# Designing a minibinder against a Streptomyces DUF6221 protein

The binder covers a mostly helical surface of a DUF6221 family protein from Streptomyces, where nonpolar side chains lie among charged ones beside a loop. The binder itself is a helical minibinder of 92 residues. All structures and outcomes here are computed, so they are plausible estimates rather than measurements.

Target sequence: MSDDLVQFLRNRLTDDERQAKAAMTYAAKDWFIETSGIVTTGPKDDVYTNDREVAEHIARHDPARILCDVEAKREVIRLAEAAHDYHETFLSGFAAEMEKALRLFAVAYADHPEYRDEWRPTPSSRPIVDETGSKL

Starting binder: SKAEEEAEERRVKLLEKAVEQLSRAGMSALGLIGFVALHDGDRDLMEFVKKLSEEGPSEDEIEKRLEEFLKKRPGDPERAKRILEIFRRYRN

Folding the sequences together gives this model.
Amino acid sequence: MSDDLVQFLRNRLTDDERQAKAAMTYAAKDWFIETSGIVTTGPKDDVYTNDREVAEHIARHDPARILCDVEAKREVIRLAEAAHDYHETFLSGFAAEMEKALRLFAVAYADHPEYRDEWRPTPSSRPIVDETGSKL
Amino acid sequence: SKAEEEAEERRVKLLEKAVEQLSRAGMSALGLIGFVALHDGDRDLMEFVKKLSEEGPSEDEIEKRLEEFLKKRPGDPERAKRILEIFRRYRN
Repeated sequence: MSDDLVQFLRNRLTDDERQAKAAMTYAAKDWFIETSGIVTTGPKDDVYTNDREVAEHIARHDPARILCDVEAKREVIRLAEAAHDYHETFLSGFAAEMEKALRLFAVAYADHPEYRDEWRPTPSSRPIVDETGSKL
Repeated sequence: SKAEEEAEERRVKLLEKAVEQLSRAGMSALGLIGFVALHDGDRDLMEFVKKLSEEGPSEDEIEKRLEEFLKKRPGDPERAKRILEIFRRYRN
């Protein structure tokens, strides 16, 4: 498993964490939508949109959700590294699946200058995963 | 204690979110149980997953054997239910 991929992901997750925390300097960590297309981002803070679907998308990606996703992806990365060193026979297929997951995480950052196109996942027949995860 | 319950709830939420991320990336249900075992340091469950992975039984057979395995061993019954629920939720 590439140390460069792991380090790239850790750096990008730290960037996301920093941005979410910076937003919380003024805004709340949990955001809510009002029926009028307003996103309540704190007790005295709102974001206005002309479209309810845009407001719902904004509220869904509040700092609390971003920080939770960052924490979860960090745990996946930690265990991917641990799996690499644990009982090669048991984990040869598992380690490969973990690396594929890390490559998919990295696609979200493919526009970053340090992204390497060699990390791009091979086209596959795997199901398209809904970002909301609502079917889980 | 209250503090222990709160820490456990946070740990479980983190695990569930990580499982969701791995499932979205295409990890099999048995692979997800392997991840849970690794996350919790559960060597017996790791070995169980290893044996099933090598044998390659149907997901119906895996579910049956997983349920039996979890019933026979001492441990937290709520954890056992969560493990079985993860398999059931993410199996084909």

Each variant is made from the current lead, the best design so far, and compared with it. All swaps are in the binder.

## Helix 2 and the edge of helix 1

Glutamate in place of Gly31 is predicted to be neutral for binding. The glycine, in helix 2, only grazes target Phe94, while the glutamate brings its negative charge near target Glu97. Binder Met27 loses touch with that residue, but binder Leu38 and Val49 gain contacts with target Tyr86 and Leu91, respectively, which may offset the cost. The swap is not kept.

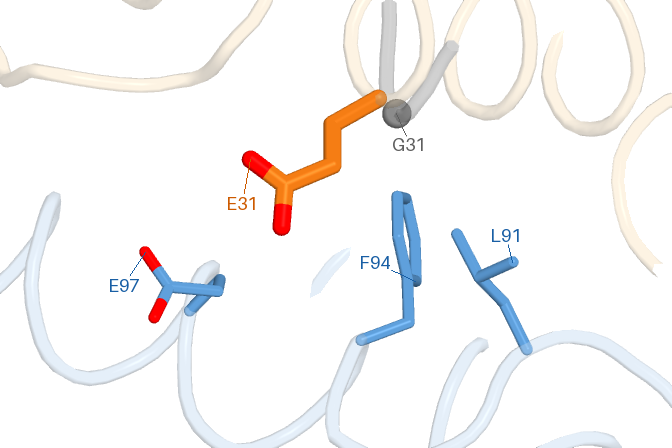
Glutamate (orange) in place of Gly31 (gray), with target Leu91, Phe94 and Glu97 in blue. Only one of the repeated predictions is pictured each time, with dashes for its possible hydrogen bonds; the description keeps to bonds found in a majority of the models.

The likely effect of methionine in place of Phe35 is that predicted binding gets neither stronger nor weaker. The helix 2 ring lies against target Val76, Leu79, Phe94 and Met98. Methionine retains Phe94 and Met98, apparently enough nonpolar contact to serve. Phenylalanine stays.

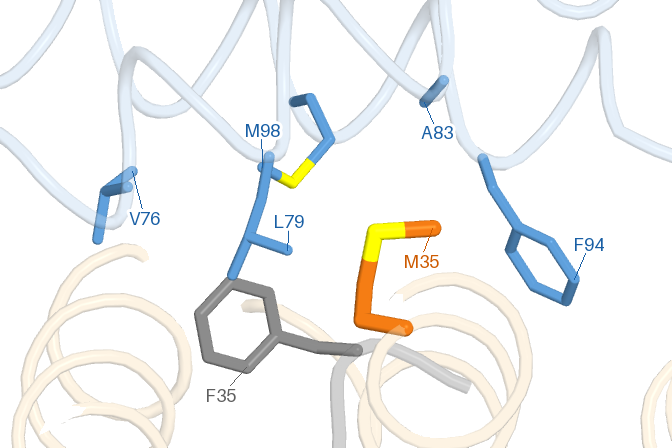
Methionine in place of Phe35, with target Val76, Leu79, Phe94 and Met98.

In this model, alanine in place of Lys13 appears to leave the binder no better or worse at binding. Neither residue at this helix 1 position makes lasting contact with the target, and the starting design remains the current lead.

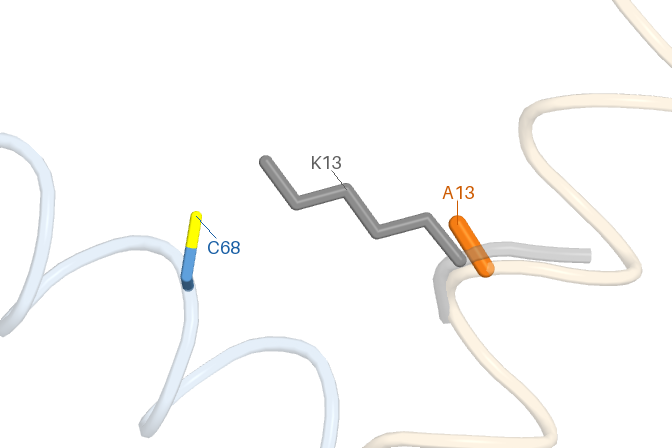
Alanine in place of Lys13, with target Cys68.

With methionine in place of Leu38, predicted affinity exceeds that of the current lead. Both helix 2 side chains meet target Ala83 and Phe94, but methionine trades target Leu79 for Ala82, and binder Lys17 now touches target Asp69. The flexible, unbranched chain may fit this nonpolar patch more easily. This variant becomes the current lead.

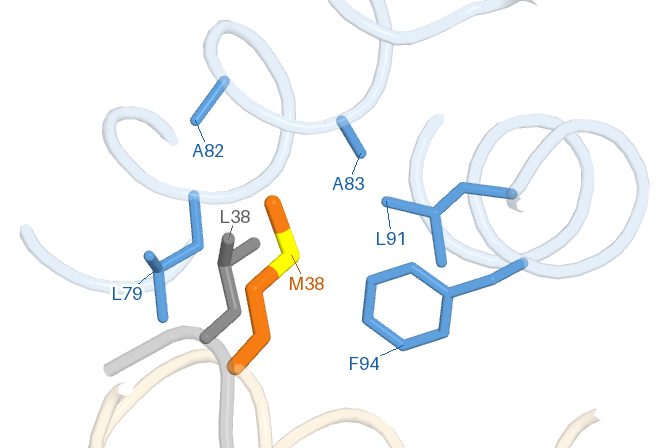
Methionine in place of Leu38, with target Leu79, Ala82, Ala83 and Phe94.

For leucine in place of His39, the computed call is strongly unfavorable. The histidine, in helix 2, hydrogen-bonds to target Glu75 and rests against target Leu79. Leucine cannot make that bond, a possible cause, though this variant cannot be placed reliably on the target. Histidine stays.

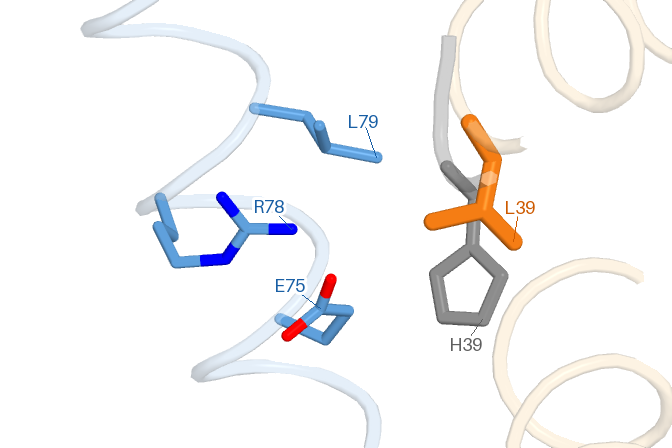
Leucine in place of His39, with target Glu75, Arg78 and Leu79.

## Helices 2 and 3 at the flanks of the site

Glutamate in place of Ser53 is predicted to stabilize binding. The serine, in helix 3, has no lasting target contact, whereas glutamate reaches Leu91 in the target's loop, probably thanks to its longer side chain. Binder Ser28 also gains a hydrogen bond to target Glu97, so the benefit may be partly indirect. The swap is carried forward alongside Met38.

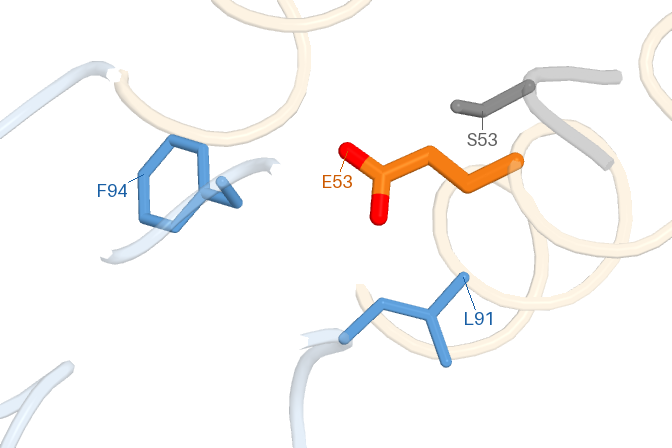
Glutamate in place of Ser53, with target Leu91 and Phe94.

The expected effect of glutamate in place of His39 is much weaker binding. Glutamate forms a salt bridge with target Arg78 and touches target Leu79, but it replaces the hydrogen bond to target Glu75 with a close approach of like charges. Together with the leucine result, this suggests that Glu75 needs a hydrogen-bonding partner. The swap is dropped.

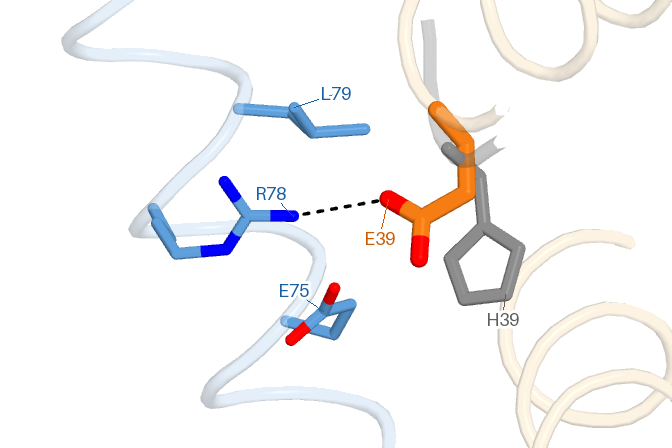
Glutamate in place of His39, with target Glu75, Arg78 and Leu79.

## The target-facing sides of helices 1 and 3

In this model, tyrosine in place of Ala18 together with phenylalanine in place of Ala25 leaves the binder far worse at binding. In helix 1, Ala18 brushes target Ala72 and Val76, and Ala25 sits against target Ala101 and Leu104. The variant has no dependable bound arrangement. The rings may be too bulky, though neither can be blamed alone, and both alanines stay.

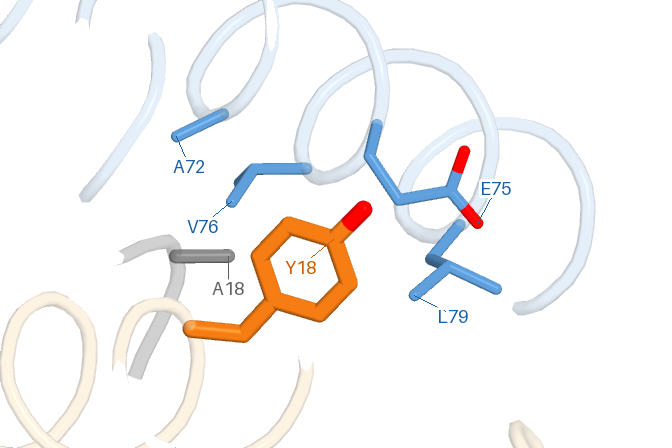
Tyrosine in place of Ala18, with target Ala72, Glu75, Val76 and Leu79.

With glutamate in place of Leu22, predicted affinity falls far below that of the current lead. This helix 1 leucine nestles against target Val76 and Met98, and the variant's placement is uncertain. Burying a charge among those nonpolar side chains is probably costly. Leucine stays.

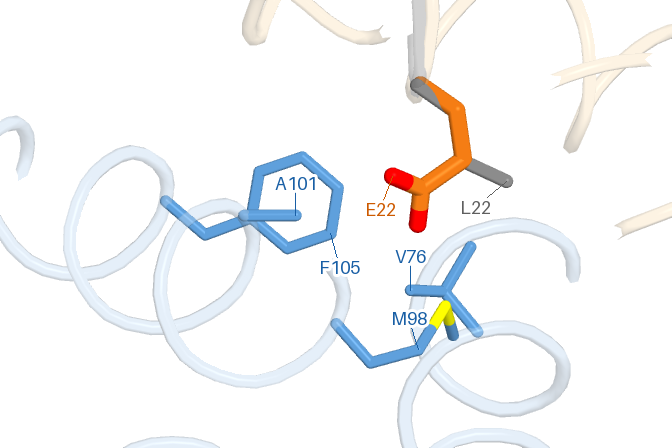
Glutamate in place of Leu22, with target Val76, Met98, Ala101 and Phe105.

Isoleucine in place of Glu53 receives a strongly unfavorable prediction. Although nonpolar, isoleucine does not keep the contact with target Leu91, and binder Ser28 loses its hydrogen bonding to target Glu97. Serine also missed Leu91, so reach may matter more here than hydrophobicity. Glutamate is retained.

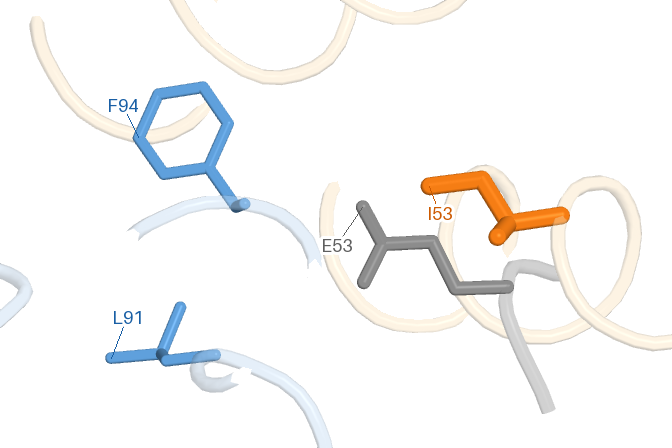
Isoleucine in place of Glu53, with target Leu91 and Phe94.

The modelled verdict on histidine in place of Gln21 is neutral for binding. Both helix 1 residues lie against target Lys73 and Phe105. Histidine adds a hydrogen bond to target Asp69, and the contacts do not explain why this brings no gain. The current lead is unchanged.

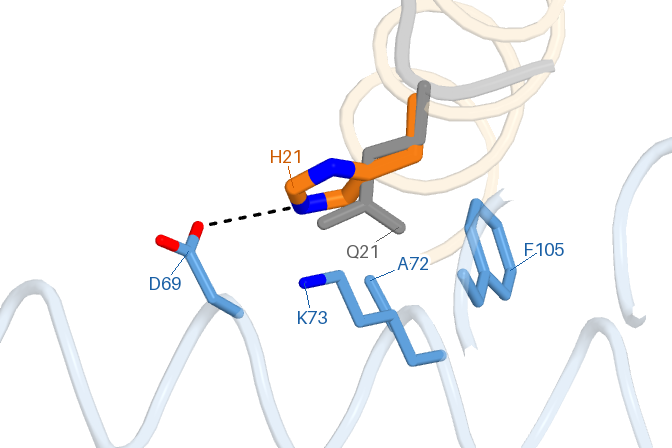
Histidine in place of Gln21, with target Asp69, Lys73 and Phe105.

Lysine in place of Leu14, combined with lysine in place of Gln21, is expected to make binding much weaker. In the current lead, Leu14 touches target Glu71 and Ala72, and Gln21 meets target Lys73 and Phe105. No trustworthy complex emerges for the variant. Lost nonpolar contact or repulsion from target Lys73 could be responsible, but the swaps are not tested separately. Neither is kept.

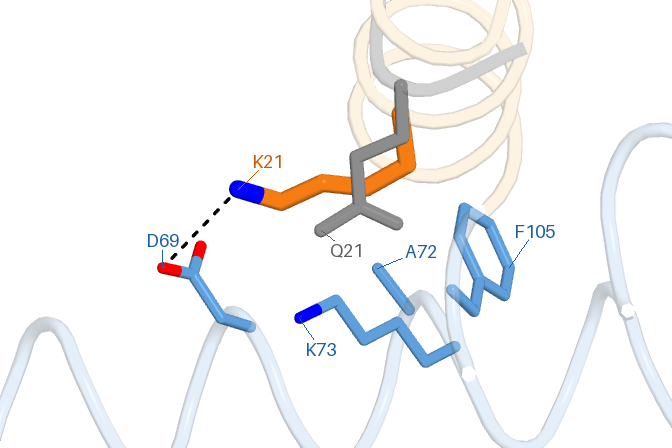
Lysine in place of Gln21, with target Asp69, Lys73 and Phe105.

## The binder loop and its adjoining helical turns

In this model, leucine in place of Ala25 with alanine in place of Ser28 appears to leave the binder worse at binding. Leucine keeps target Ala101 and Leu104 and adds Phe105. In the binder's loop, however, residue 28 no longer hydrogen-bonds to target Glu97, and Met27 loses target Phe94. These losses may outweigh the added contact, although neither swap is isolated. Both are dropped.

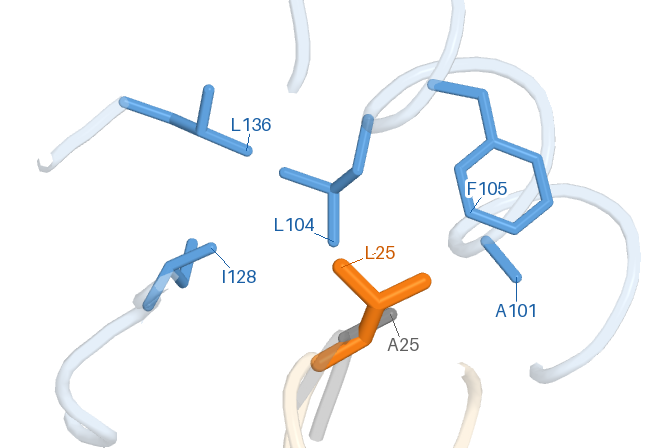
Leucine in place of Ala25, with target Ala101, Leu104 and Phe105.

The predicted affinity with asparagine in place of Met27 trails that of the current lead by a wide margin. Methionine stretches from the loop across target Phe94, Glu97 and Met98. The shorter, polar asparagine gives these up for a backbone hydrogen bond to target Arg126, apparently a poor exchange, and binder Glu53 loses target Leu91. Methionine stays.

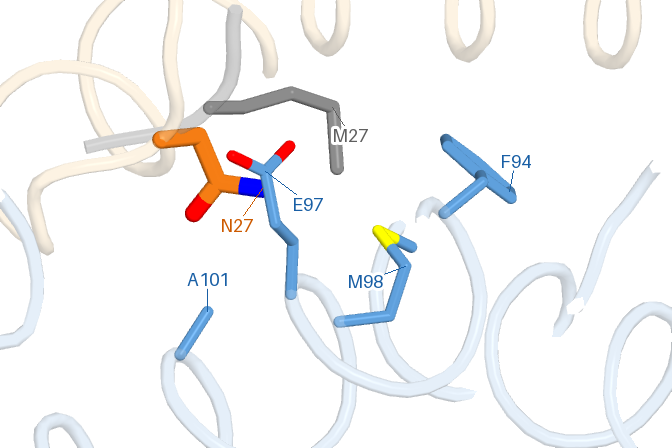
Asparagine in place of Met27, with target Phe94, Glu97 and Met98.

For serine in place of Gly31 together with methionine in place of Gly34, the computed call is favorable. Both helix 2 glycines only skim the target. Ser31 now meets target Phe94 and hydrogen-bonds to target Glu97, while Met34 covers target Phe90, Leu91 and Phe94. Binder Ser28 keeps only its backbone bond to Glu97, and binder Met38 leaves target Ala82 and Ala83. Filling the space around Phe94 plausibly outweighs those losses, with the credit belonging to the pair. Both swaps are carried forward.

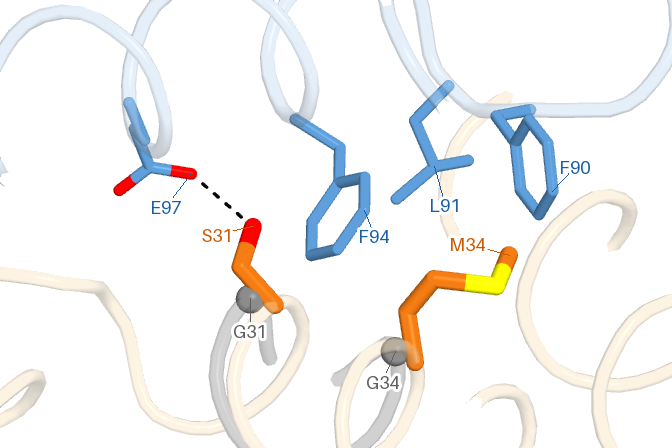
Serine in place of Gly31 and methionine in place of Gly34, with target Phe90, Leu91, Phe94 and Glu97.

Glutamine in place of Met27 is predicted to destabilize binding. It stays against target Glu97 and hydrogen-bonds to that residue's backbone, but loses target Phe94 and Met98. Binder Lys17 also loses its salt bridge with target Asp69. As with asparagine, an amide seems a poor substitute for a nonpolar chain here, and the swap is dropped.

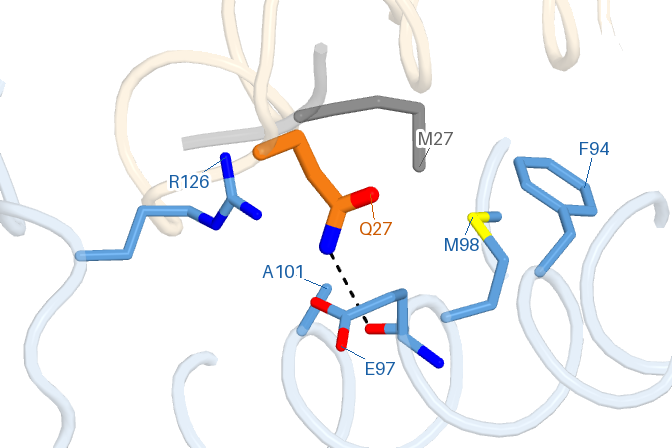
Glutamine in place of Met27, with target Phe94, Glu97 and Met98.

## The whole interface

The best design carries serine in place of Gly31, methionine in place of both Gly34 and Leu38, and glutamate in place of Ser53. It is predicted to bind far better than the starting design, and its interface is modelled with confidence.

Final binder: SKAEEEAEERRVKLLEKAVEQLSRAGMSALSLIMFVAMHDGDRDLMEFVKKLEEEGPSEDEIEKRLEEFLKKRPGDPERAKRILEIFRRYRN

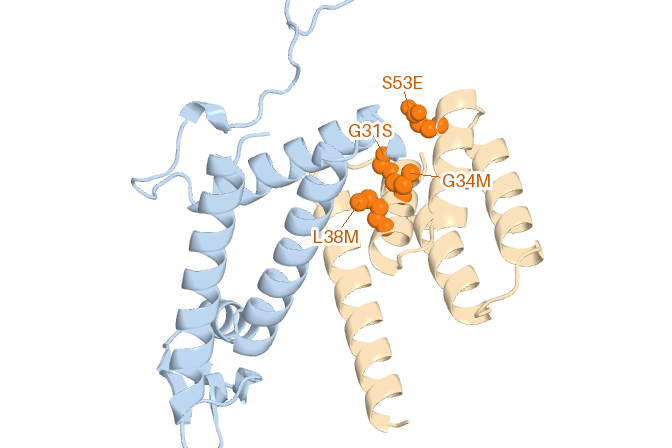
The final complex, with the target in pale blue, the binder in pale orange and the side chains that differ from the start as orange spheres.

The predictions favor a nonpolar core in which binder Leu22, Met27, Met34, Phe35 and Met38 cover target Val76, Leu79, Phe90, Leu91, Phe94 and Met98. Methionine is preferred to leucine at binder position 38 and does about as well as phenylalanine at 35.

Around that core, they favor hydrogen-bond donors facing the target's acids: binder His39 for Glu75, and binder Ser28 and Ser31 for Glu97, although the serines are tested only in paired swaps. Binder position 21 accepts glutamine or histidine, and position 53 does best with glutamate, which reaches target Leu91.

The predictions argue against a negative charge at binder position 22, amides at 27, leucine or glutamate at 39, and isoleucine at 53. They also disfavor paired aromatic rings at 18 and 25, paired lysines at 14 and 21, and leucine at 25 combined with alanine at 28.